Mutating a nanobody against the toxin RelE

The target is the addiction module toxin RelE from Candidatus Yonathbacteria: MYELAFAKSFRTSIKRLSQSKDSRIISARLEVVVESIRQRKTIDRKYKDHALRGEYLGYRECHIKPDVLLLYEVDEQMLLVTLVNIGSHSELFGS

The starting binder is a nanobody (VHH): QVQLQESGGGLVQPGGSLRLSCAASGFIESILWYRWYRQAPGEEREFVAFIDVDDGTTNYADSVKGRFTISRDNGKNTLYLQMNSLKPEDTAVYFCVAGGILFSNSWGQGTQVTVSS

The site on RelE combines helix residues Phe10, Arg11, Ile14, Lys15, Ser18, Ser23, Ser27, Leu30, Glu31 and Val34 with strand residues Leu4, Phe6 and Leu83. The nanobody meets it with its three binding loops, CDR1, CDR2 and CDR3. Numbering is sequential along each chain and follows no antibody scheme.

All structures and binding effects here are computed, and none has been measured. Each step mutates the current lead, meaning the best binder so far.

Step 1 makes L102F in CDR3, where the leucine lies against target Leu30 and Glu31 and forms a backbone hydrogen bond to Ser27. The resulting nanobody is predicted to bind more tightly than the starting design and becomes the current lead. Phenylalanine keeps those contacts and also reaches target Val34, so the larger ring probably covers this nonpolar patch more fully.

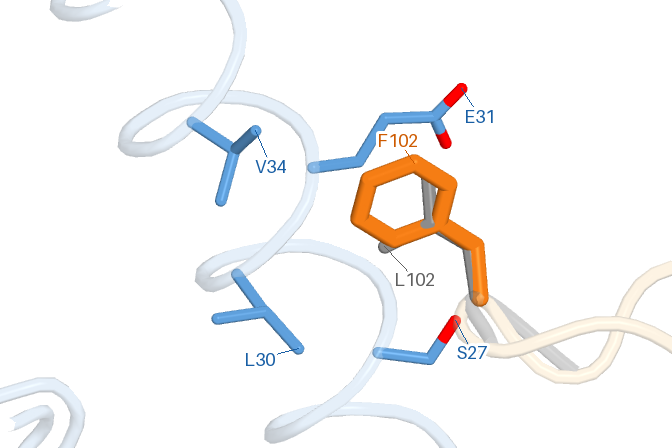
L102F is shown with the old side chain in gray, the new one in orange, and target Ser27, Leu30, Glu31 and Val34 in blue. Here and below, any dashes link polar atoms that lie close in one sampled model; a bond that most other predictions lack is treated as absent in the text.

Step 2 makes L32F in CDR1, replacing a leucine that touches target Arg11, Ile14 and Lys15. The takeaway is that predicted binding deteriorates sharply, so the leucine stays. The ring gains target Phe6 and Phe10 but leaves Lys15, and binder Glu29 and Ile31 lose their backbone hydrogen bonds to Arg11. The extra bulk seems to push the loop out of position.

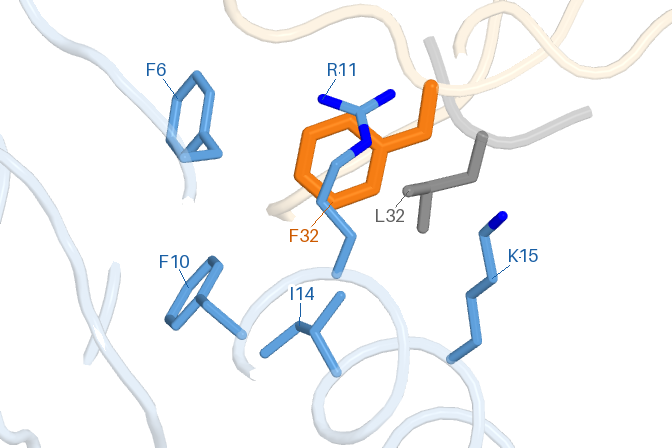
L32F is shown with target Phe6, Phe10, Arg11, Ile14 and Lys15.

Step 3 pairs E29S with F103L. Binder Glu29 makes a backbone hydrogen bond to target Arg11, while binder Phe103 rests on target Ile14, Leu17, Ser18, Ser23 and Ser27. The modelled effect is a tighter hold, and both mutations join the current lead. Ser29 keeps the hydrogen bond, and Leu103 touches just Ile14, Ser18 and Ser27. Binder Trp33 gains contact with target Lys15, while binder Phe102 loses its bond to Ser27. A smaller residue at 103 may let the binder settle better, but this step cannot separate the mutations.

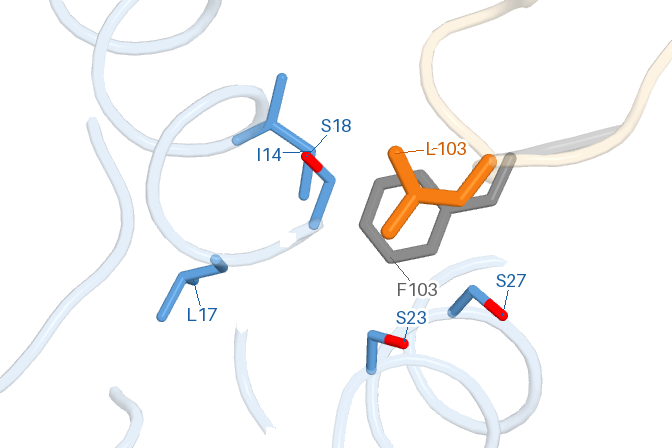
F103L is shown with target Ile14, Leu17, Ser18, Ser23 and Ser27.

Step 4 makes V53I and D54V in CDR2. Binder Val53 only grazes target Arg11, whereas its neighbor Asp54 forms salt bridges with target Arg11 and Lys15. The substitutions greatly reduce predicted affinity and are dropped. No reliable bound structure emerges, though losing a negative charge beside these basic residues is a plausible cause.

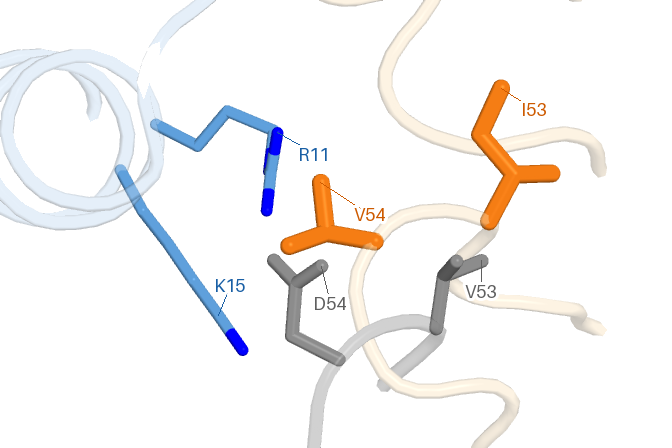
V53I and D54V are shown with target Arg11 and Lys15.

Step 5 makes L103Y, at a leucine touching target Ile14, Ser18 and Ser27. Introduce the tyrosine and what you get is a decline in predicted binding, so Leu103 stays. Tyr103 hydrogen-bonds to the backbone of target Ile14 and Ser18 and reaches Ser23, but binder Trp33 loses target Lys15. The new bonds may not repay the cost of fitting a larger ring and stripping water from its hydroxyl.

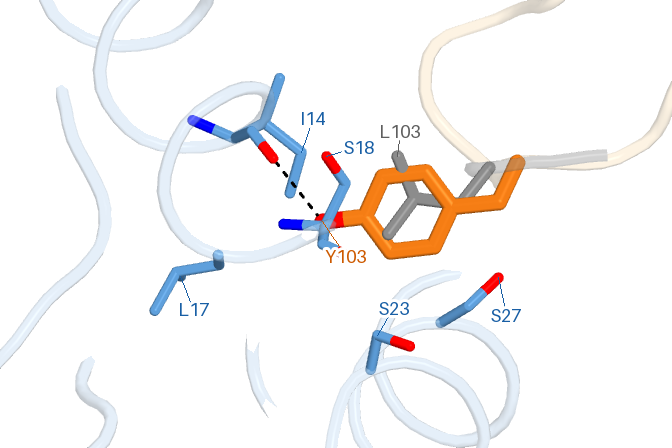
L103Y is shown with target Ile14, Leu17, Ser18, Ser23 and Ser27.

Step 6 combines L32F and D54W. The leucine sits against target Arg11, Ile14 and Lys15, and the aspartate pairs with Arg11 and Lys15. The resulting nanobody is predicted to be a much looser binder than the current lead and is set aside. Its placement is uncertain. L32F was already costly alone, so the tryptophan's share is unknown.

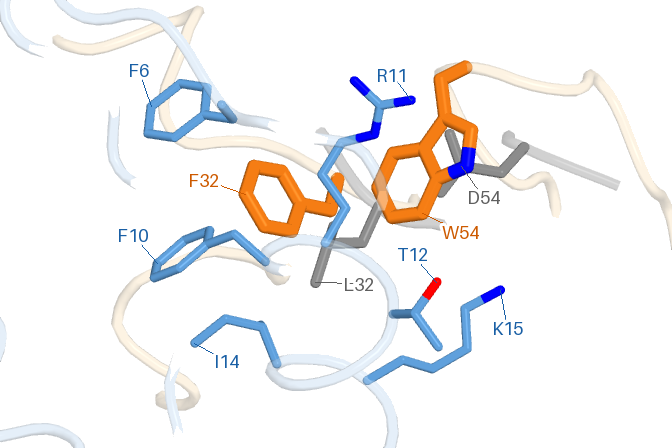
L32F and D54W are shown with target residues including Arg11, Ile14 and Lys15.

Step 7 makes D52Y and F102H. Binder Asp52 forms a salt bridge with target Lys15, and binder Phe102 covers target Leu30, Glu31 and Val34. Here, computed binding deteriorates badly, and neither mutation is kept. There is no dependable structure to inspect, but either the lost charge or the more polar ring at 102 could be responsible.

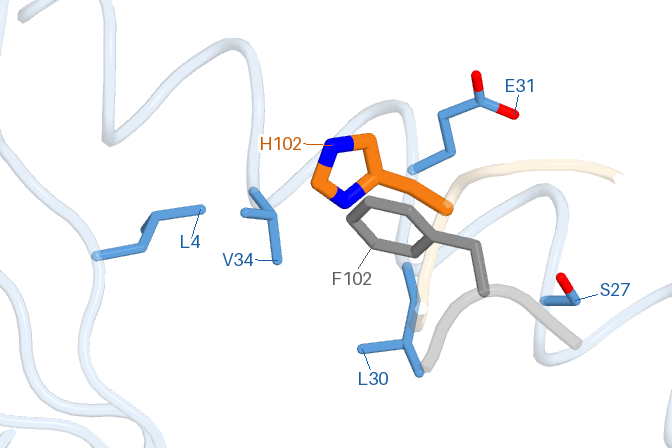
F102H is shown with target Leu4, Ser27, Leu30, Glu31 and Val34.

Step 8 makes S29T and F102L. The serine has a backbone hydrogen bond to target Arg11, and the phenylalanine lies on target Leu30, Glu31 and Val34. The predicted effect is a far looser hold, so the current lead stands. Those contacts all survive, and Leu102 even regains the bond to target Ser27, so the contacts do not explain the loss.

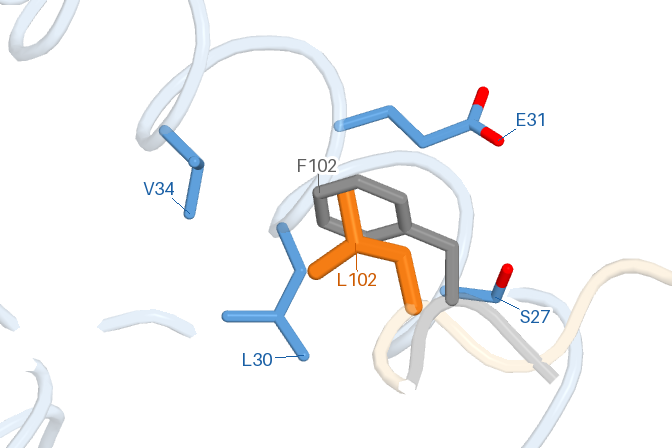
F102L is shown with target Ser27, Leu30, Glu31 and Val34.

Step 9 makes D54S and F102T, replacing the aspartate that pairs with target Arg11 and Lys15 and the ring that meets target Leu30, Glu31 and Val34. The substitutions strongly reduce expected affinity and are discarded. The variant cannot be placed with confidence. Small polar side chains presumably supply neither the charge nor the nonpolar surface, though their separate costs are unknown.

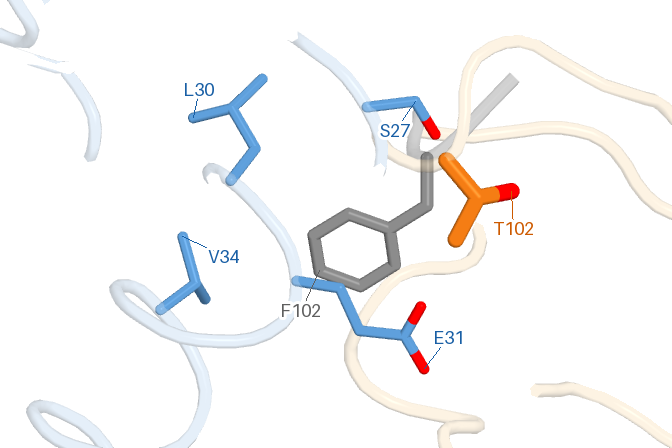
F102T is shown with target Ser27, Leu30, Glu31 and Val34.

Step 10 makes I28T, at a CDR1 residue with no consistent target contact. Introducing it brings a decline in predicted binding, and Ile28 stays. Threonine also makes no lasting contact, while binder Phe102 regains its bond to target Ser27. The contacts offer no explanation, although the isoleucine may help support the loop's shape.

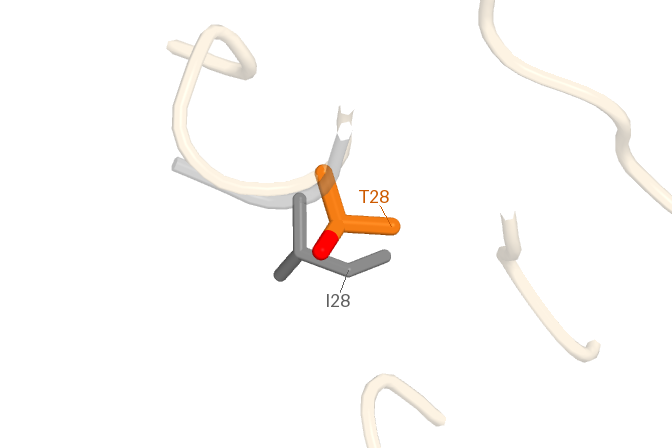
I28T is shown, with no target residue near enough to draw.

Step 11 makes G99E, at a CDR3 residue with no consistent target contact. The resulting nanobody is predicted to bind more tightly and becomes the current lead. Glu99 makes no lasting contact either, but binder Phe102 regains its backbone hydrogen bond to target Ser27. That bond also returned in weaker variants, so it is not a sufficient explanation. Replacing a flexible glycine may steady the loop.

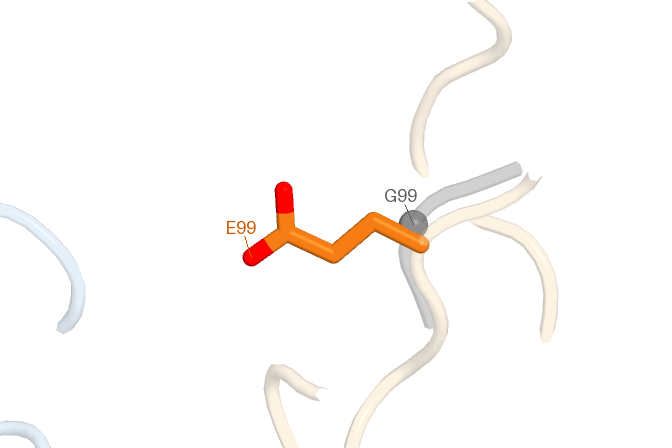
G99E is shown, with no target residue near enough to draw.

Step 12 makes S30F and I101R. The serine touches target Phe6, and the isoleucine touches target Phe6 and Phe10. The takeaway is that modelled binding deteriorates steeply, and both mutations are dropped. No trustworthy bound arrangement emerges. A charge against this aromatic patch, or crowding by the new ring, could account for the loss.

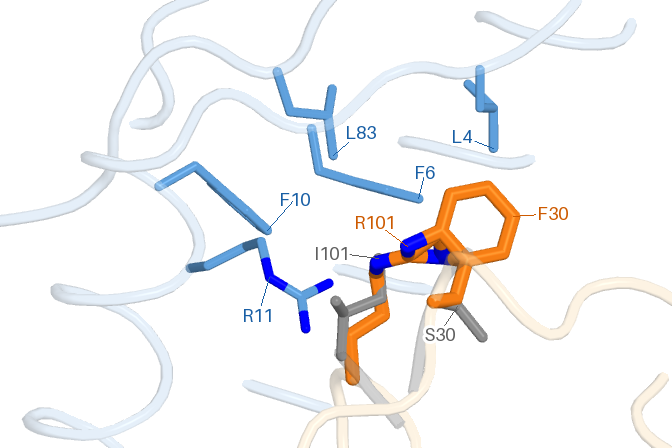
S30F and I101R are shown with target Leu4, Phe6, Phe10, Arg11 and Leu83, with the variant overlaid on the earlier design's pose.

Step 13 makes the reversion S29E, at the serine with a backbone hydrogen bond to target Arg11. The predicted hold is about the same, and the current lead keeps Ser29. Glutamate makes the same bond, as suits an interaction that does not use the side chain. This suggests that F103L supplied the gain in step 3, although the background now includes G99E.

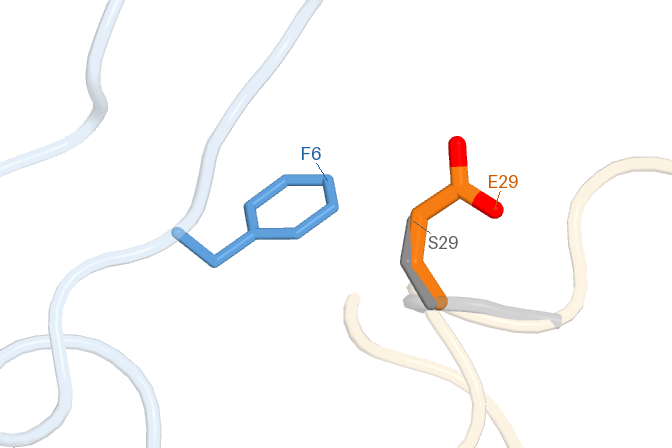
S29E is shown with target Phe6.

Step 14 makes L32Y, at the leucine lying against target Arg11, Ile14 and Lys15. The substitution greatly reduces predicted affinity and is not kept. The variant's position on RelE is unresolved, but together with L32F the result suggests that an aromatic ring fits poorly here.

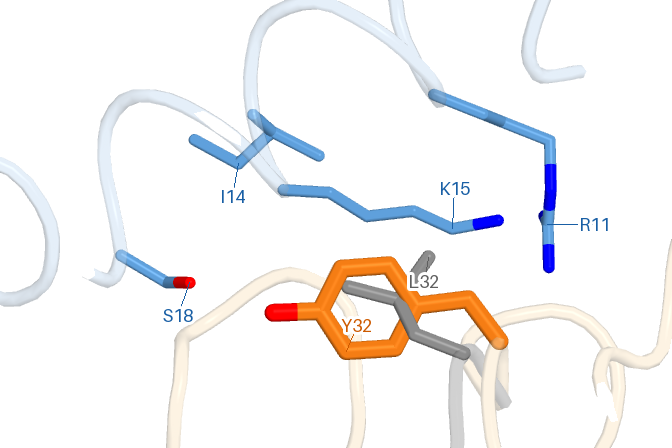
L32Y is shown with target Arg11, Ile14, Lys15 and Ser18.

Step 15 combines L32F with I101N. The leucine contacts target Arg11, Ile14 and Lys15, and the isoleucine contacts target Phe6 and Phe10. Introduce both and you get a large decline in computed binding, leaving the current lead unchanged. No convincing complex results. Asparagine probably suits the aromatic patch poorly, but L32F alone could explain the drop.

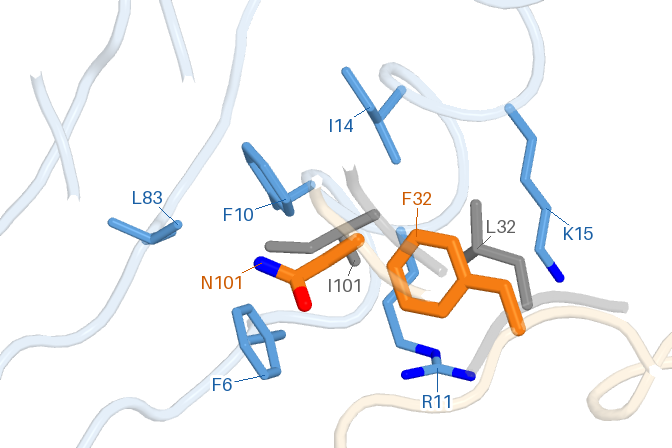
L32F and I101N are shown with target Phe6, Phe10, Arg11, Ile14, Lys15 and Leu83.

Step 16 makes F102L alone, where the phenylalanine bonds through its backbone to target Ser27 and covers Leu30, Glu31 and Val34. The resulting nanobody is predicted to bind more loosely, so Phe102 stays. Leucine keeps the hydrogen bond but loses Val34, mirroring step 1 and supporting the idea that reach matters. The larger loss in step 8 hints that S29T had its own cost, though that design lacked G99E.

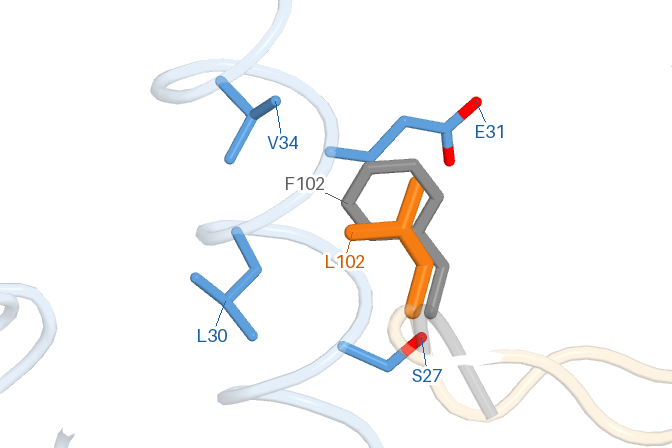
F102L is shown with target Ser27, Leu30, Glu31 and Val34.

Step 17 makes S29Y and F102V. The serine bonds to target Arg11, while the phenylalanine bonds to target Ser27 and rests on Leu30, Glu31 and Val34. This time predicted binding deteriorates severely, and neither mutation is retained. Both backbone hydrogen bonds persist, but Val102 loses Leu30 and Val34. Valine is probably too short, though the tyrosine may contribute too.

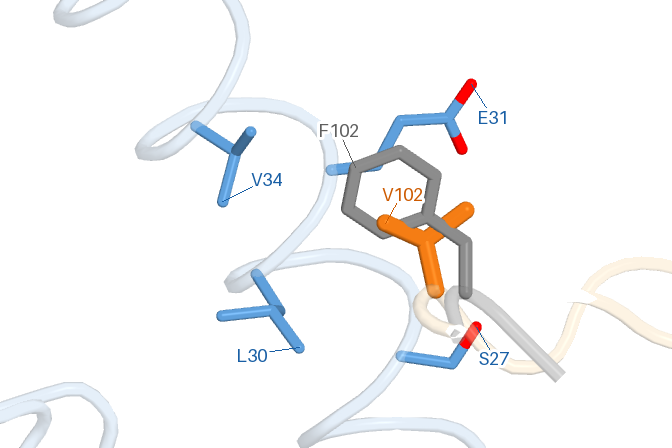
F102V is shown with target Ser27, Leu30, Glu31 and Val34.

Step 18 makes F102Q, at the same phenylalanine beside target Ser27, Leu30, Glu31 and Val34. The expected effect is a looser hold, and the mutation is dropped. Glutamine retains only the backbone hydrogen bond to Ser27, suggesting that a flexible polar side chain cannot replace the ring's packing.

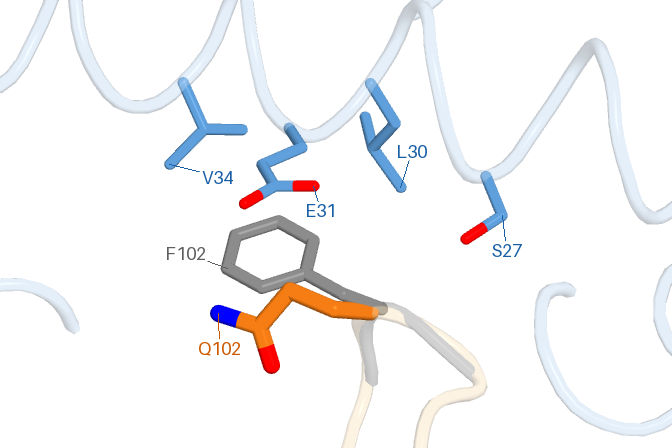
F102Q is shown with target Ser27, Leu30, Glu31 and Val34.

The best design overall is the one from step 11, carrying E29S, G99E, L102F and F103L. It is predicted to bind far better than the starting nanobody, and its interface is modelled with confidence.

Its sequence is: QVQLQESGGGLVQPGGSLRLSCAASGFISSILWYRWYRQAPGEEREFVAFIDVDDGTTNYADSVKGRFTISRDNGKNTLYLQMNSLKPEDTAVYFCVAEGIFLSNSWGQGTQVTVSS

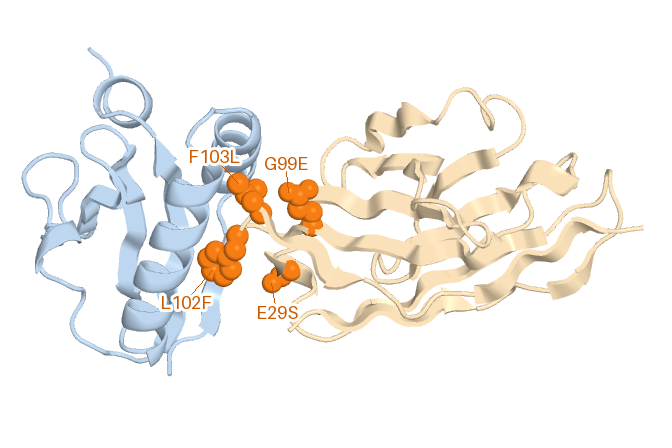
The final complex is shown with RelE in pale blue, the nanobody in pale orange, and side chains that differ from the start as orange spheres.

Against RelE, the predictions favor nonpolar CDR3 side chains of well-matched size. Binder position 102 does best with phenylalanine, spanning target Leu30, Glu31 and Val34, and designs with smaller or more polar residues there fare worse. Position 103 favors leucine over tyrosine, and probably over phenylalanine, beside target Ser18 and Ser27. Binder Ile101 covers target Phe6 and Phe10 and looks worth keeping, although it was only replaced alongside other mutations.

In CDR1, the predictions favor leucine at 32, against target Arg11, Ile14 and Lys15, and argue strongly against phenylalanine or tyrosine there. The favored loop lets binder residues 29 and 31 form backbone hydrogen bonds to target Arg11, with serine or glutamate about equally suitable at 29. Binder Phe27 and Ser30 lie on target Phe6, and binder Trp33 meets target Lys15 and Ser18.

In CDR2, the predictions favor keeping Asp52 and Asp54 opposite the target's basic patch of Arg11 and Lys15. Every design lacking either charge fares much worse, though each also carries a second mutation. Finally, residues without lasting target contacts still matter to predicted binding, which favors isoleucine over threonine at binder position 28 and glutamate over glycine at 99.